A binder for this site has to solve two chemical problems at once. It must cover a water-exposed patch of aromatic and aliphatic side chains, and it must satisfy the amides, charges and backbone groups around that patch. The target is a polymerase beta nucleotidyltransferase domain-containing protein from Bacteroidota, and the binder is a 79-residue minibinder. Every structure and binding effect described here is computed rather than measured.

Target sequence: MISQIRDHSEEIKMICKDHFVSKLFLFGSAVNGVFKPESDLDFAVLFSEKLTPLEHGEAFFSLQNALEKLFGRKVDLISYRVVKNPIFKEELDKTKITLYAA

Starting binder: QNPRASVFAYGIDKENGGEQIVLFRRNDTGRWAAIVKDKDGPVYSIDVPESIIKKYDVDSLDFADLKQIADEAEEVINQ

Predicted starting complex, target first:
């Protein structure tokens, strides 16, 4: 799965720029688990600090939809900043792959 | 189409540092998110399960409701 995601690196870059993304990470089963044809893709995102809450919410769902269209499957998108549980945060930070950094 | 999300509620807690919470719904899938900004903190998004939303009348939300929705959703994500 990781190689298929790398094949879309230019498209991911364009999508991230269009959605004011600062960083985009891949994590979950696509990186370190059993990945099936029906598996969801798990992404964590940081947006530009300049976005208002309204702009942030619009960007969040628009980004999710753009990634779903690009990869043809359901995307579970989380904000990186929502992760506060130290066990979850440590596992995320150990396993995440950076796909885009502004 | 792709960027279309509906704002269902927006609240500001002006007396306690200006915390802002926006409740969004993605029109094509019906998925919900809460967007949170603390006064001095960053903005972040929380996916809100339908099971949480169903406990509320989304046409009559006040800030206390928005806060509880966001707090419950954040707990789910961090379990």
């Amino acid at each position: 799965m990781i190689s298929q995601i790398r094949d879309h690196s230019e498209e991911i870059k364009m999508i991230c720029k269009d959605h004011f993304v600062s960083k985009l990470f891949l994590f979950g089963s696509a990186v370190n688990g059993v990945f099936k044809p029906e598996s969801d893709l798990d992404f964590a995102v940081l947006f530009s600090e300049k976005l208002t809450p309204l702009e942030h919410g619009e960007a969040f769902f628009s980004l999710q939809n753009a990634l779903e269209k690009l990869f043809g499957r359901k995307v579970d998108l989380i904000s990186y900043r929502v992760v506060k549980n130290p066990i979850f945060k440590e596992e995320l930070d150990k396993t995440k792959i950076t796909l885009y950094a502004a | 189409q792709n960027p279309r999300a509906s704002v269902f509620a927006y609240g500001i807690d002006k007396e306690n540092g200006g915390e802002q919470i926006v409740l969004f719904r993605r029109n094509d899938t019906g998925r919900w998110a809460a967007i949170v900004k603390d006064k001095d903190g960053p903005v972040y998004s929380i996916d809100v399960p339908e099971s949480i939303i169903k406990k509320y009348d989304v046409d009559s939300l006040d800030f206390a409701d928005l806060k509880q929705i966001a707090d419950e959703a954040e707990e789910v994500i961090n379990q």

The binder lays its sheet across a target helix bearing Pro53, Leu54, His56, Phe60 and Phe61, followed by the polar Gln64, Asn65 and Glu68. The binder's second helix meets target residues Val82 to Asn85. Each trial mutates the best design so far, called the reference, and is compared with it. The starting binder is the first reference.

Trial 1 mutates Trp32 to Tyr, and the variant seems, by prediction, to bind about as strongly as the reference. In this position on the binder's third strand, either ring only grazes target Phe61, so ring size probably matters little. Trp32 stays.

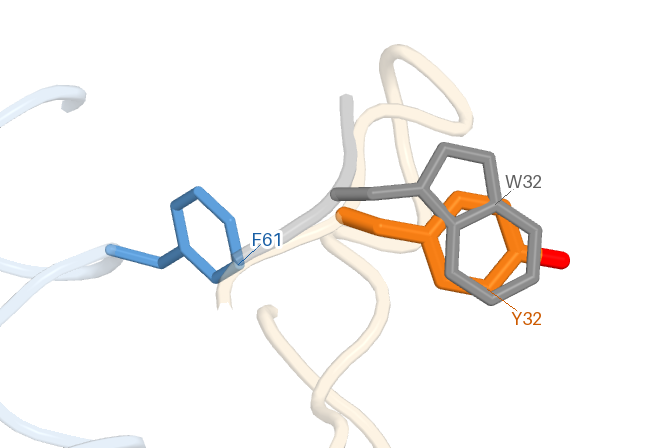
Trp32 to Tyr beside target Phe61, with the old side chain gray, the new one orange and the target residue blue. Dashes in these pictures mark polar contacts in a single prediction; some don't hold up in repeat predictions, and the text doesn't count them.

Trial 2 pairs Asn2 to Leu with Val7 to Lys, and predicted binding is probably indistinguishable from the reference. Binder position 2 makes no lasting contact in either form. On the first strand, Lys7 rests against target Leu54, which valine hardly reaches, but the added contact brings no evident benefit. Neither mutation is kept.

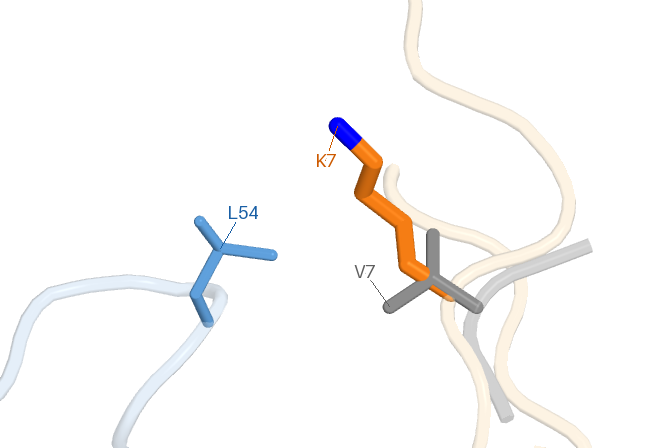
Val7 to Lys beside target Leu54.

With Arg25 to Val and Ser45 to Met in trial 3, the binder likely ranks far below the reference in predicted affinity. Arg25, on the second strand, only brushes target Phe61, whereas Ser45, on the fourth, hydrogen-bonds to target His56 and lies against Phe60. Methionine adds bulk and lacks the hydroxyl, making it a plausible cause. However, the variant cannot be placed reliably on the target, and the two effects cannot be separated. Both mutations are dropped.

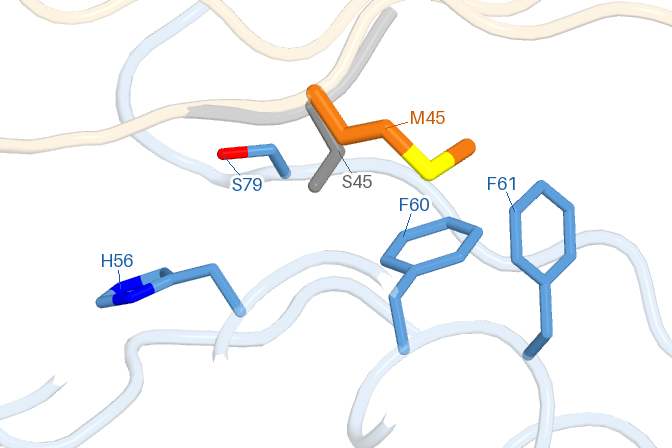
Ser45 to Met among target His56, Phe60, Phe61 and Ser79.

In trial 4, the binder with Ile35 to Thr is expected to bind more avidly than the reference. This third-strand residue keeps its contacts with target Pro53 and His56 and gives up Gly57. Elsewhere, binder Phe24 leaves target Glu58 and binder Tyr44 leaves target Arg81. Lost contacts do not explain a gain, though a smaller, more polar branched side chain may sit more comfortably beside histidine. The Thr35 variant becomes the reference.

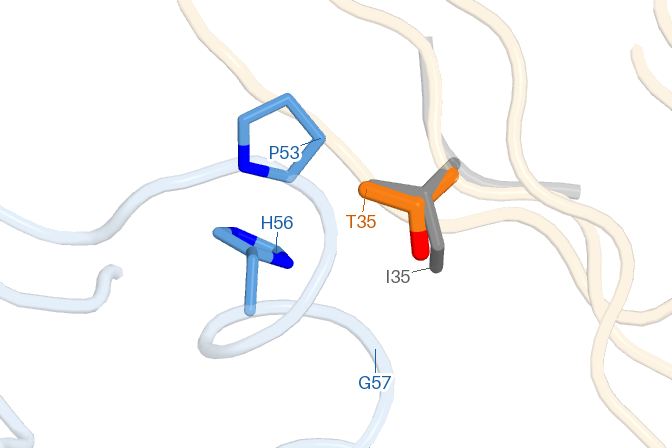
Ile35 to Thr beside target Pro53, His56 and Gly57.

In the modelled complex of trial 5, the Lys37 to Leu variant binds far less favorably than the reference. Lys37, on the third strand, leans on target Pro53. Leucine might look a natural partner for a proline ring, yet no dependable binding arrangement emerges. Lysine's flexibility or charge may matter in ways this contact does not reveal. Lys37 stays.

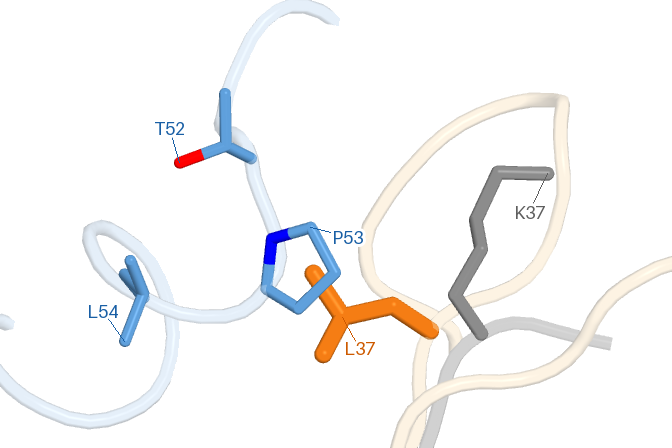
Lys37 to Leu near target Thr52, Pro53 and Leu54, with the variant laid onto the earlier design's pose.

Trial 6 mutates Arg31 to Gly, and the prediction suggests much weaker binding than the reference. From the third strand, Arg31 lies against target Phe61 and forms a salt bridge with Glu68. Glycine can do neither, and the variant's position on the target is uncertain. Because glycine also tends to destabilize strands, the cost may involve both the interface and the fold. Arg31 stays.

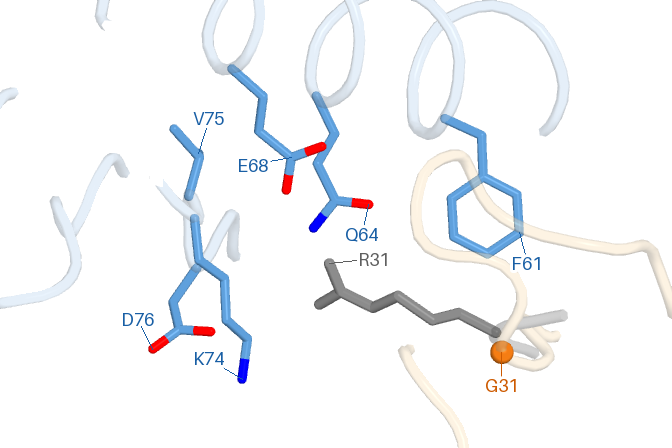
Arg31 to Gly near target Phe61, Glu68 and Val75, with the variant laid onto the earlier design's pose.

Trial 7, Arg4 to Ile, gives a predicted complex that is probably tighter than the reference. In the binder's N-terminal loop, Arg4 has no settled partner, while Ile4 rests on target Phe61 and Asn65. Covering more of the exposed ring may help, as may simply removing a long, charged side chain. Ile4 joins Thr35 in the reference.

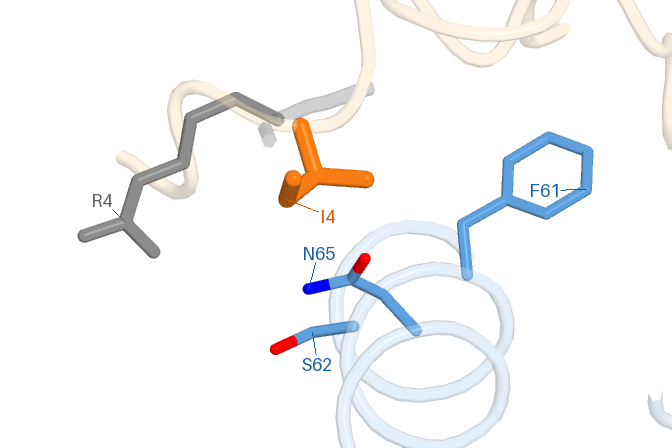
Arg4 to Ile beside target Phe61, Ser62 and Asn65.

With Arg26 to His and Asn78 to Asp in trial 8, predicted affinity likely falls far below the reference. Arg26, on the second strand, lies against target Phe61 and Asn65, hydrogen-bonds to Gln64 and Asn65, and pairs with Glu68. The shorter histidine retains only Phe61. On the second helix, Asn78 hydrogen-bonds to the target backbone at Val82, Lys84 and Asn85. Aspartate, lacking the amide donor, loses the Val82 bond, although it now touches Val83. Either mutation could be costly, and neither is kept.

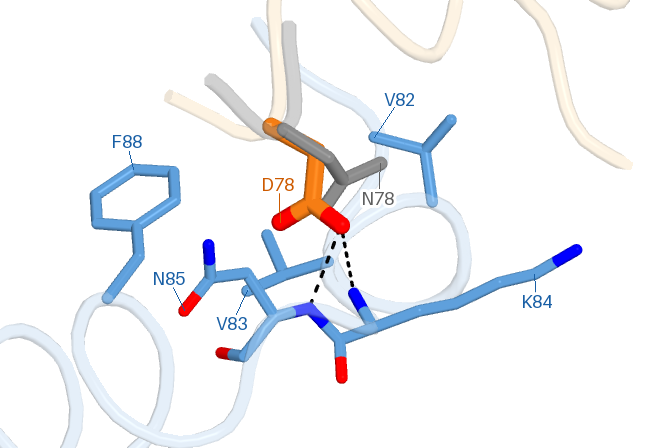
Asn78 to Asp beside target Val82, Val83, Lys84 and Asn85.

In trial 9, the binder with Val7 to Trp and Arg26 to His is expected to bind less avidly than the reference. Trp7 reaches target Leu54, while His26 again gives up Gln64, Asn65 and Glu68. The penalty is milder than in trial 8, which could mean that Trp7 compensates, that Asp78 carries its own cost, or both. The reference is unchanged.

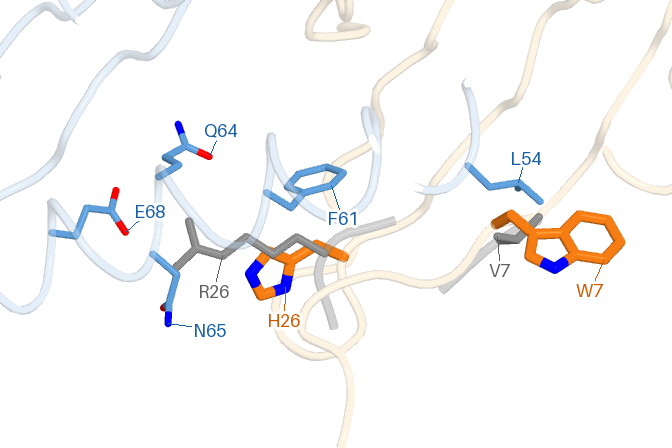
Arg26 to His and Val7 to Trp with target Leu54, Phe61, Gln64, Asn65 and Glu68.

As modelled in trial 10, the Gln1 to Lys variant binds about as favorably as the reference. Neither residue holds on to the target from the tip of the chain, so the added charge probably remains in water. Gln1 stays.

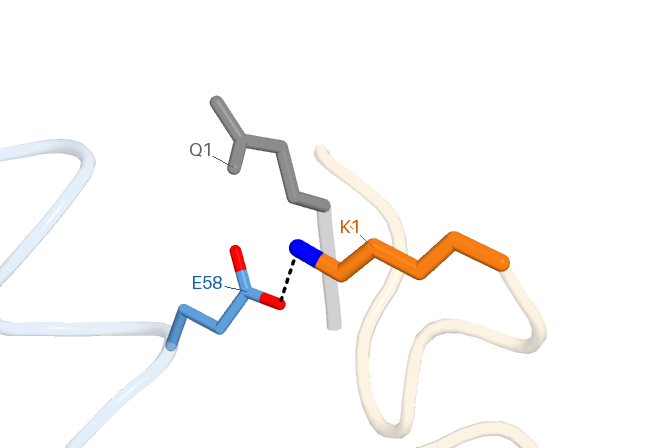
Gln1 to Lys near target Glu58, with the old binder laid onto the new pose.

Trial 11 combines Arg26 to Thr with Ser45 to Trp, and computed binding appears much weaker than the reference. Thr26 touches only target Phe61. Trp45 lies against target Phe60 and Phe61, but serine's hydrogen bond to His56 and its backbone bond to Ser79 are gone. Nearby, binder Ala33 and Asp47 lose target Phe60, while Thr35 and Val43 gain interactions with target Pro53. The new contacts apparently cannot repay the combined losses, and both mutations are dropped.

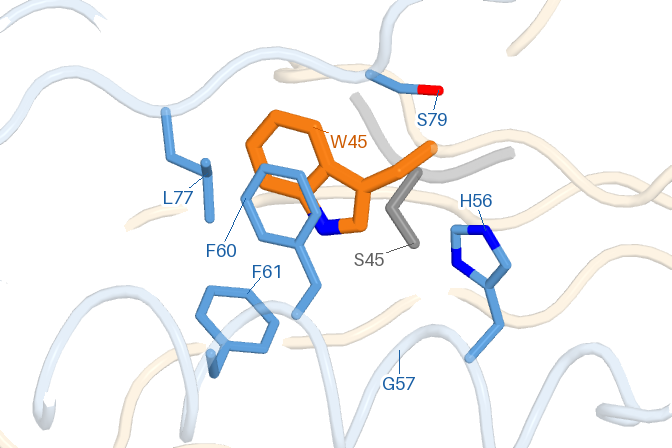
Ser45 to Trp among target His56, Phe60, Phe61 and Ser79.

Trial 12, Pro3 to Asn with Asp47 to Pro, is probably tighter than the reference in predicted binding. Loop position 3 has no stable target contact before or after. On the fourth strand, Pro47 rests on target Phe60 as aspartate does, and binder Tyr44 regains target Arg81. A nonpolar ring plausibly suits phenylalanine better than a carboxylate, but neither mutation is tested alone, so the credit belongs to the pair. Both enter the reference.

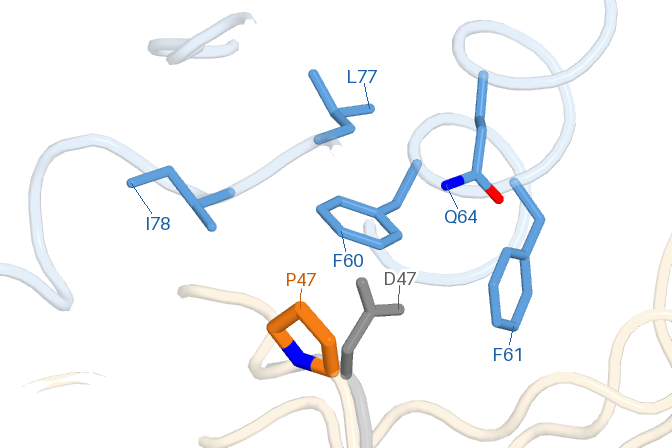
Asp47 to Pro near target Phe60, Leu77 and Ile78.

With Arg26 to His and Ile46 to Trp in trial 13, the binder likely ranks far below the reference in computed affinity. His26 once more lacks arginine's polar contacts, and Trp46, on the fourth strand, meets only target Val82, just as isoleucine does. Binder Ser45 gains a backbone-to-backbone bond with target Ser79, but binder Ile4, Tyr10 and Arg31 each lose an interaction. The indole's own effect cannot be separated from that of His26, and neither mutation is kept.

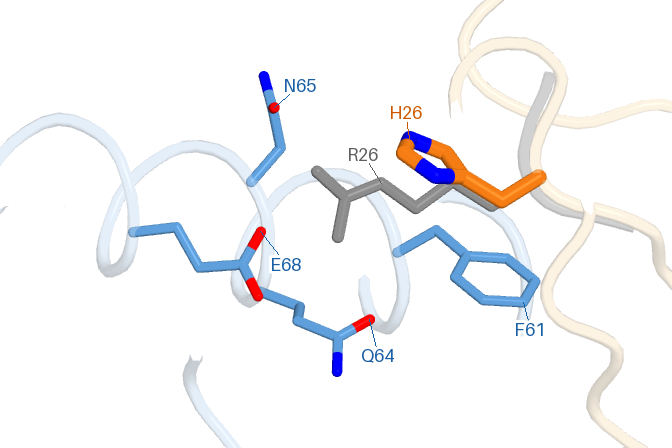
Arg26 to His beside target Phe61, Gln64, Asn65 and Glu68.

In trial 14, the binder with Phe8 to Val is expected to bind about as avidly as the reference. Neither side chain engages the target from this first-strand position, which probably explains the tolerance. Phe8 stays.

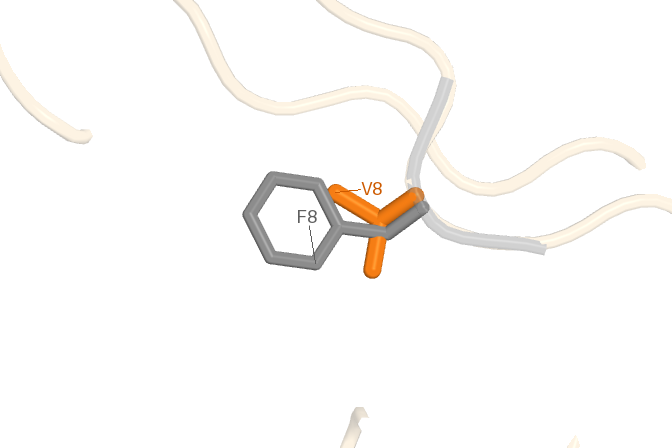
Phe8 to Val, with no target residue close enough to be drawn.

In the computed complex of trial 15, the Ile4 to Ser variant binds about as favorably as the reference. Serine keeps target Phe61 and Ser62 but loses Asn65. The gain in trial 7 therefore seems not to require a large hydrophobic side chain. Binder Arg31 also loses its salt bridge to target Glu68 and its bond to the Val75 backbone, suggesting that these are not its whole contribution. Ile4 stays.

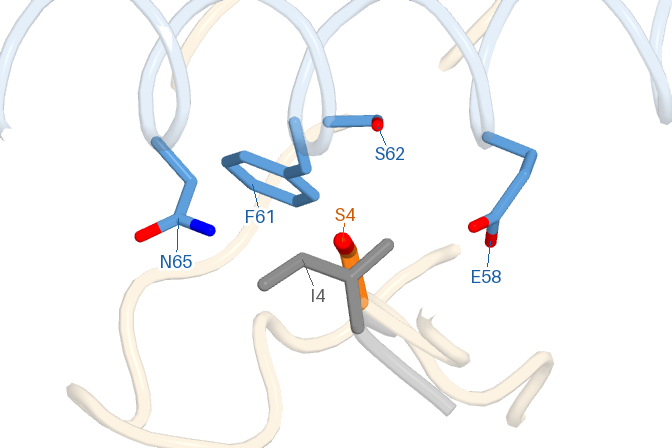
Ile4 to Ser near target Glu58, Phe61, Ser62 and Asn65.

Trial 16 mutates Thr35 to Gly, and the variant seems, by prediction, to bind far less strongly than the reference. Position 35 loses hold of target Pro53 and His56. Contacts shift elsewhere too: binder Val7 replaces Tyr10 against target Leu54, and binder Ser45 loses its backbone bond to target Ser79. Taken with trial 4, this suggests that threonine fills the space and supports the strand, where isoleucine is too large or greasy and glycine offers too little. Thr35 stays.

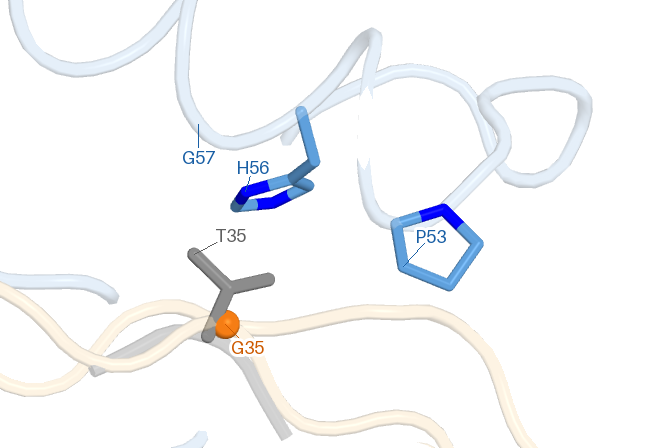
Thr35 to Gly beside target Pro53, His56 and Gly57.

Trial 17, Arg26 to Tyr, gives a modelled complex that is probably much looser than the reference. Tyrosine still lies against target Phe61 and Asn65 and hydrogen-bonds to Asn65, but it loses Gln64 and has no charge to pair with Glu68. Binder Ile4 also comes away from the target, perhaps displaced by the ring. Arg26 stays.

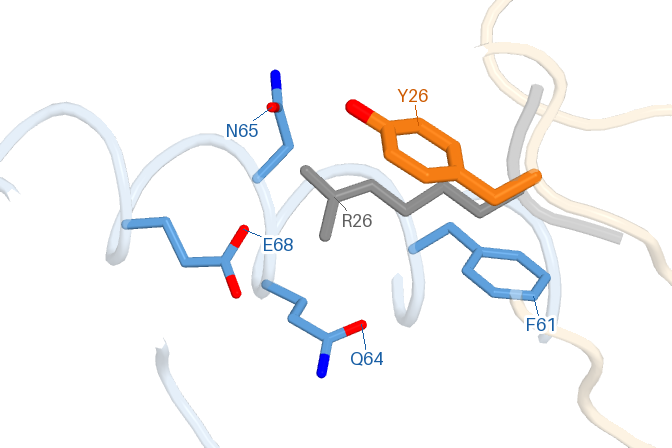
Arg26 to Tyr beside target Phe61, Gln64, Asn65 and Glu68.

With Arg26 to Lys in trial 18, the binder likely ranks below the reference in predicted affinity. Lysine preserves the packing against target Phe61 and Asn65 and the salt bridge to Glu68, but loses the hydrogen bonds to Gln64 and Asn65. The penalty is smaller than for tyrosine, so charge appears to supply part of arginine's value, with its broad, hydrogen-bonding guanidinium group adding more. Arg26 stays.

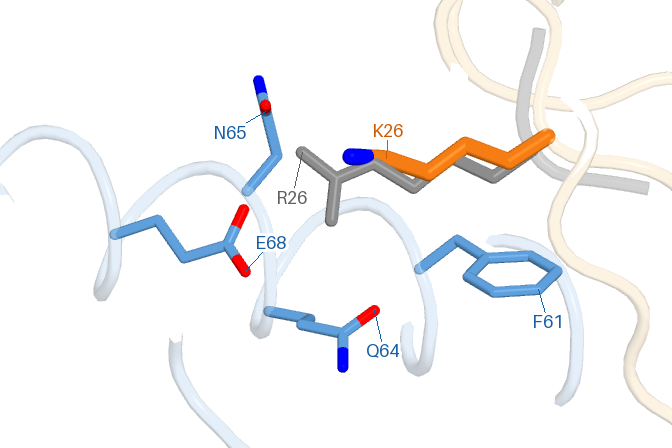
Arg26 to Lys beside target Phe61, Gln64, Asn65 and Glu68.

In trial 19, the binder with Arg31 to Asp and Asn78 to Phe is expected to bind far less avidly than the reference. Although close to the like-charged target Lys74, Arg31 touches Phe61 and Gln64, pairs with Glu68 and bonds to the Val75 backbone. Aspartate could repel Glu68, and a phenylalanine side chain cannot replace the hydrogen bonds of binder Asn78. With no trustworthy model of this complex, both explanations remain inferences. Neither mutation is kept.

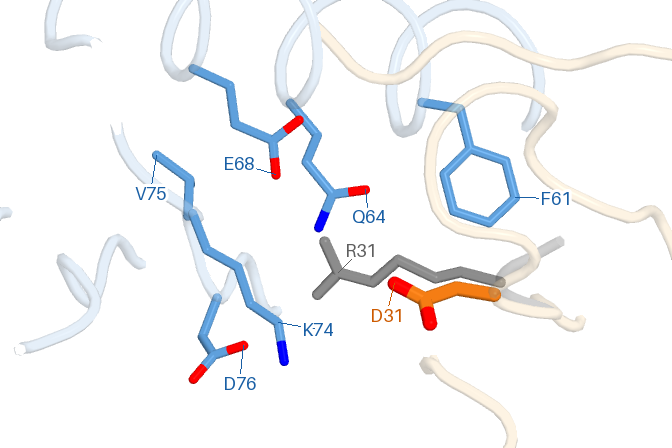
Arg31 to Asp near target Phe61, Glu68, Lys74 and Val75, with the variant laid onto the earlier design's pose.

The best design of the series is the reference from trial 12, which carries Pro3 to Asn, Arg4 to Ile, Ile35 to Thr and Asp47 to Pro. It ranks far above the start in predicted binding, and its interface is modelled with confidence.

Final binder: QNNIASVFAYGIDKENGGEQIVLFRRNDTGRWAATVKDKDGPVYSIPVPESIIKKYDVDSLDFADLKQIADEAEEVINQ

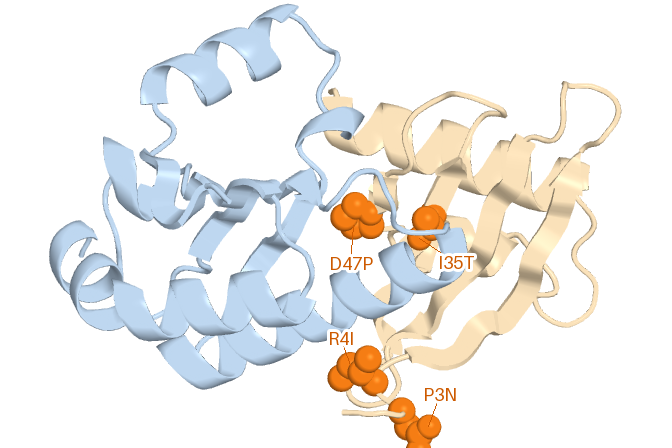
The whole final complex, with the target pale blue, the binder pale orange and the side chains that differ from the start as orange spheres.

The predictions favor a binder that covers the target's nonpolar patch and anchors itself with polar groups around it. Binder Val22, Phe24 and Ala33 supply much of the cover, though no trial varies them. The clearest preference is arginine at binder position 26, which spans target Phe61, Gln64, Asn65 and Glu68. Single mutations also support Arg31, Lys37 and a small branched threonine at 35. Ser45 facing target His56 and Asn78 facing the target backbone appear worth keeping, as does Pro47 on target Phe60 together with Asn3, but that evidence comes only from paired mutations. Position 4 accepts isoleucine or serine against target Phe61.

The predictions disfavor glycine at binder positions 31 and 35, leucine at 37 and every tested replacement of Arg26. Less certainly, they argue against bulk at 45, negative charge at 31 and loss of the amide at 78. Mutations at positions 1, 2, 8 and 32, which have little or no contact with the target, leave predicted binding about where it is.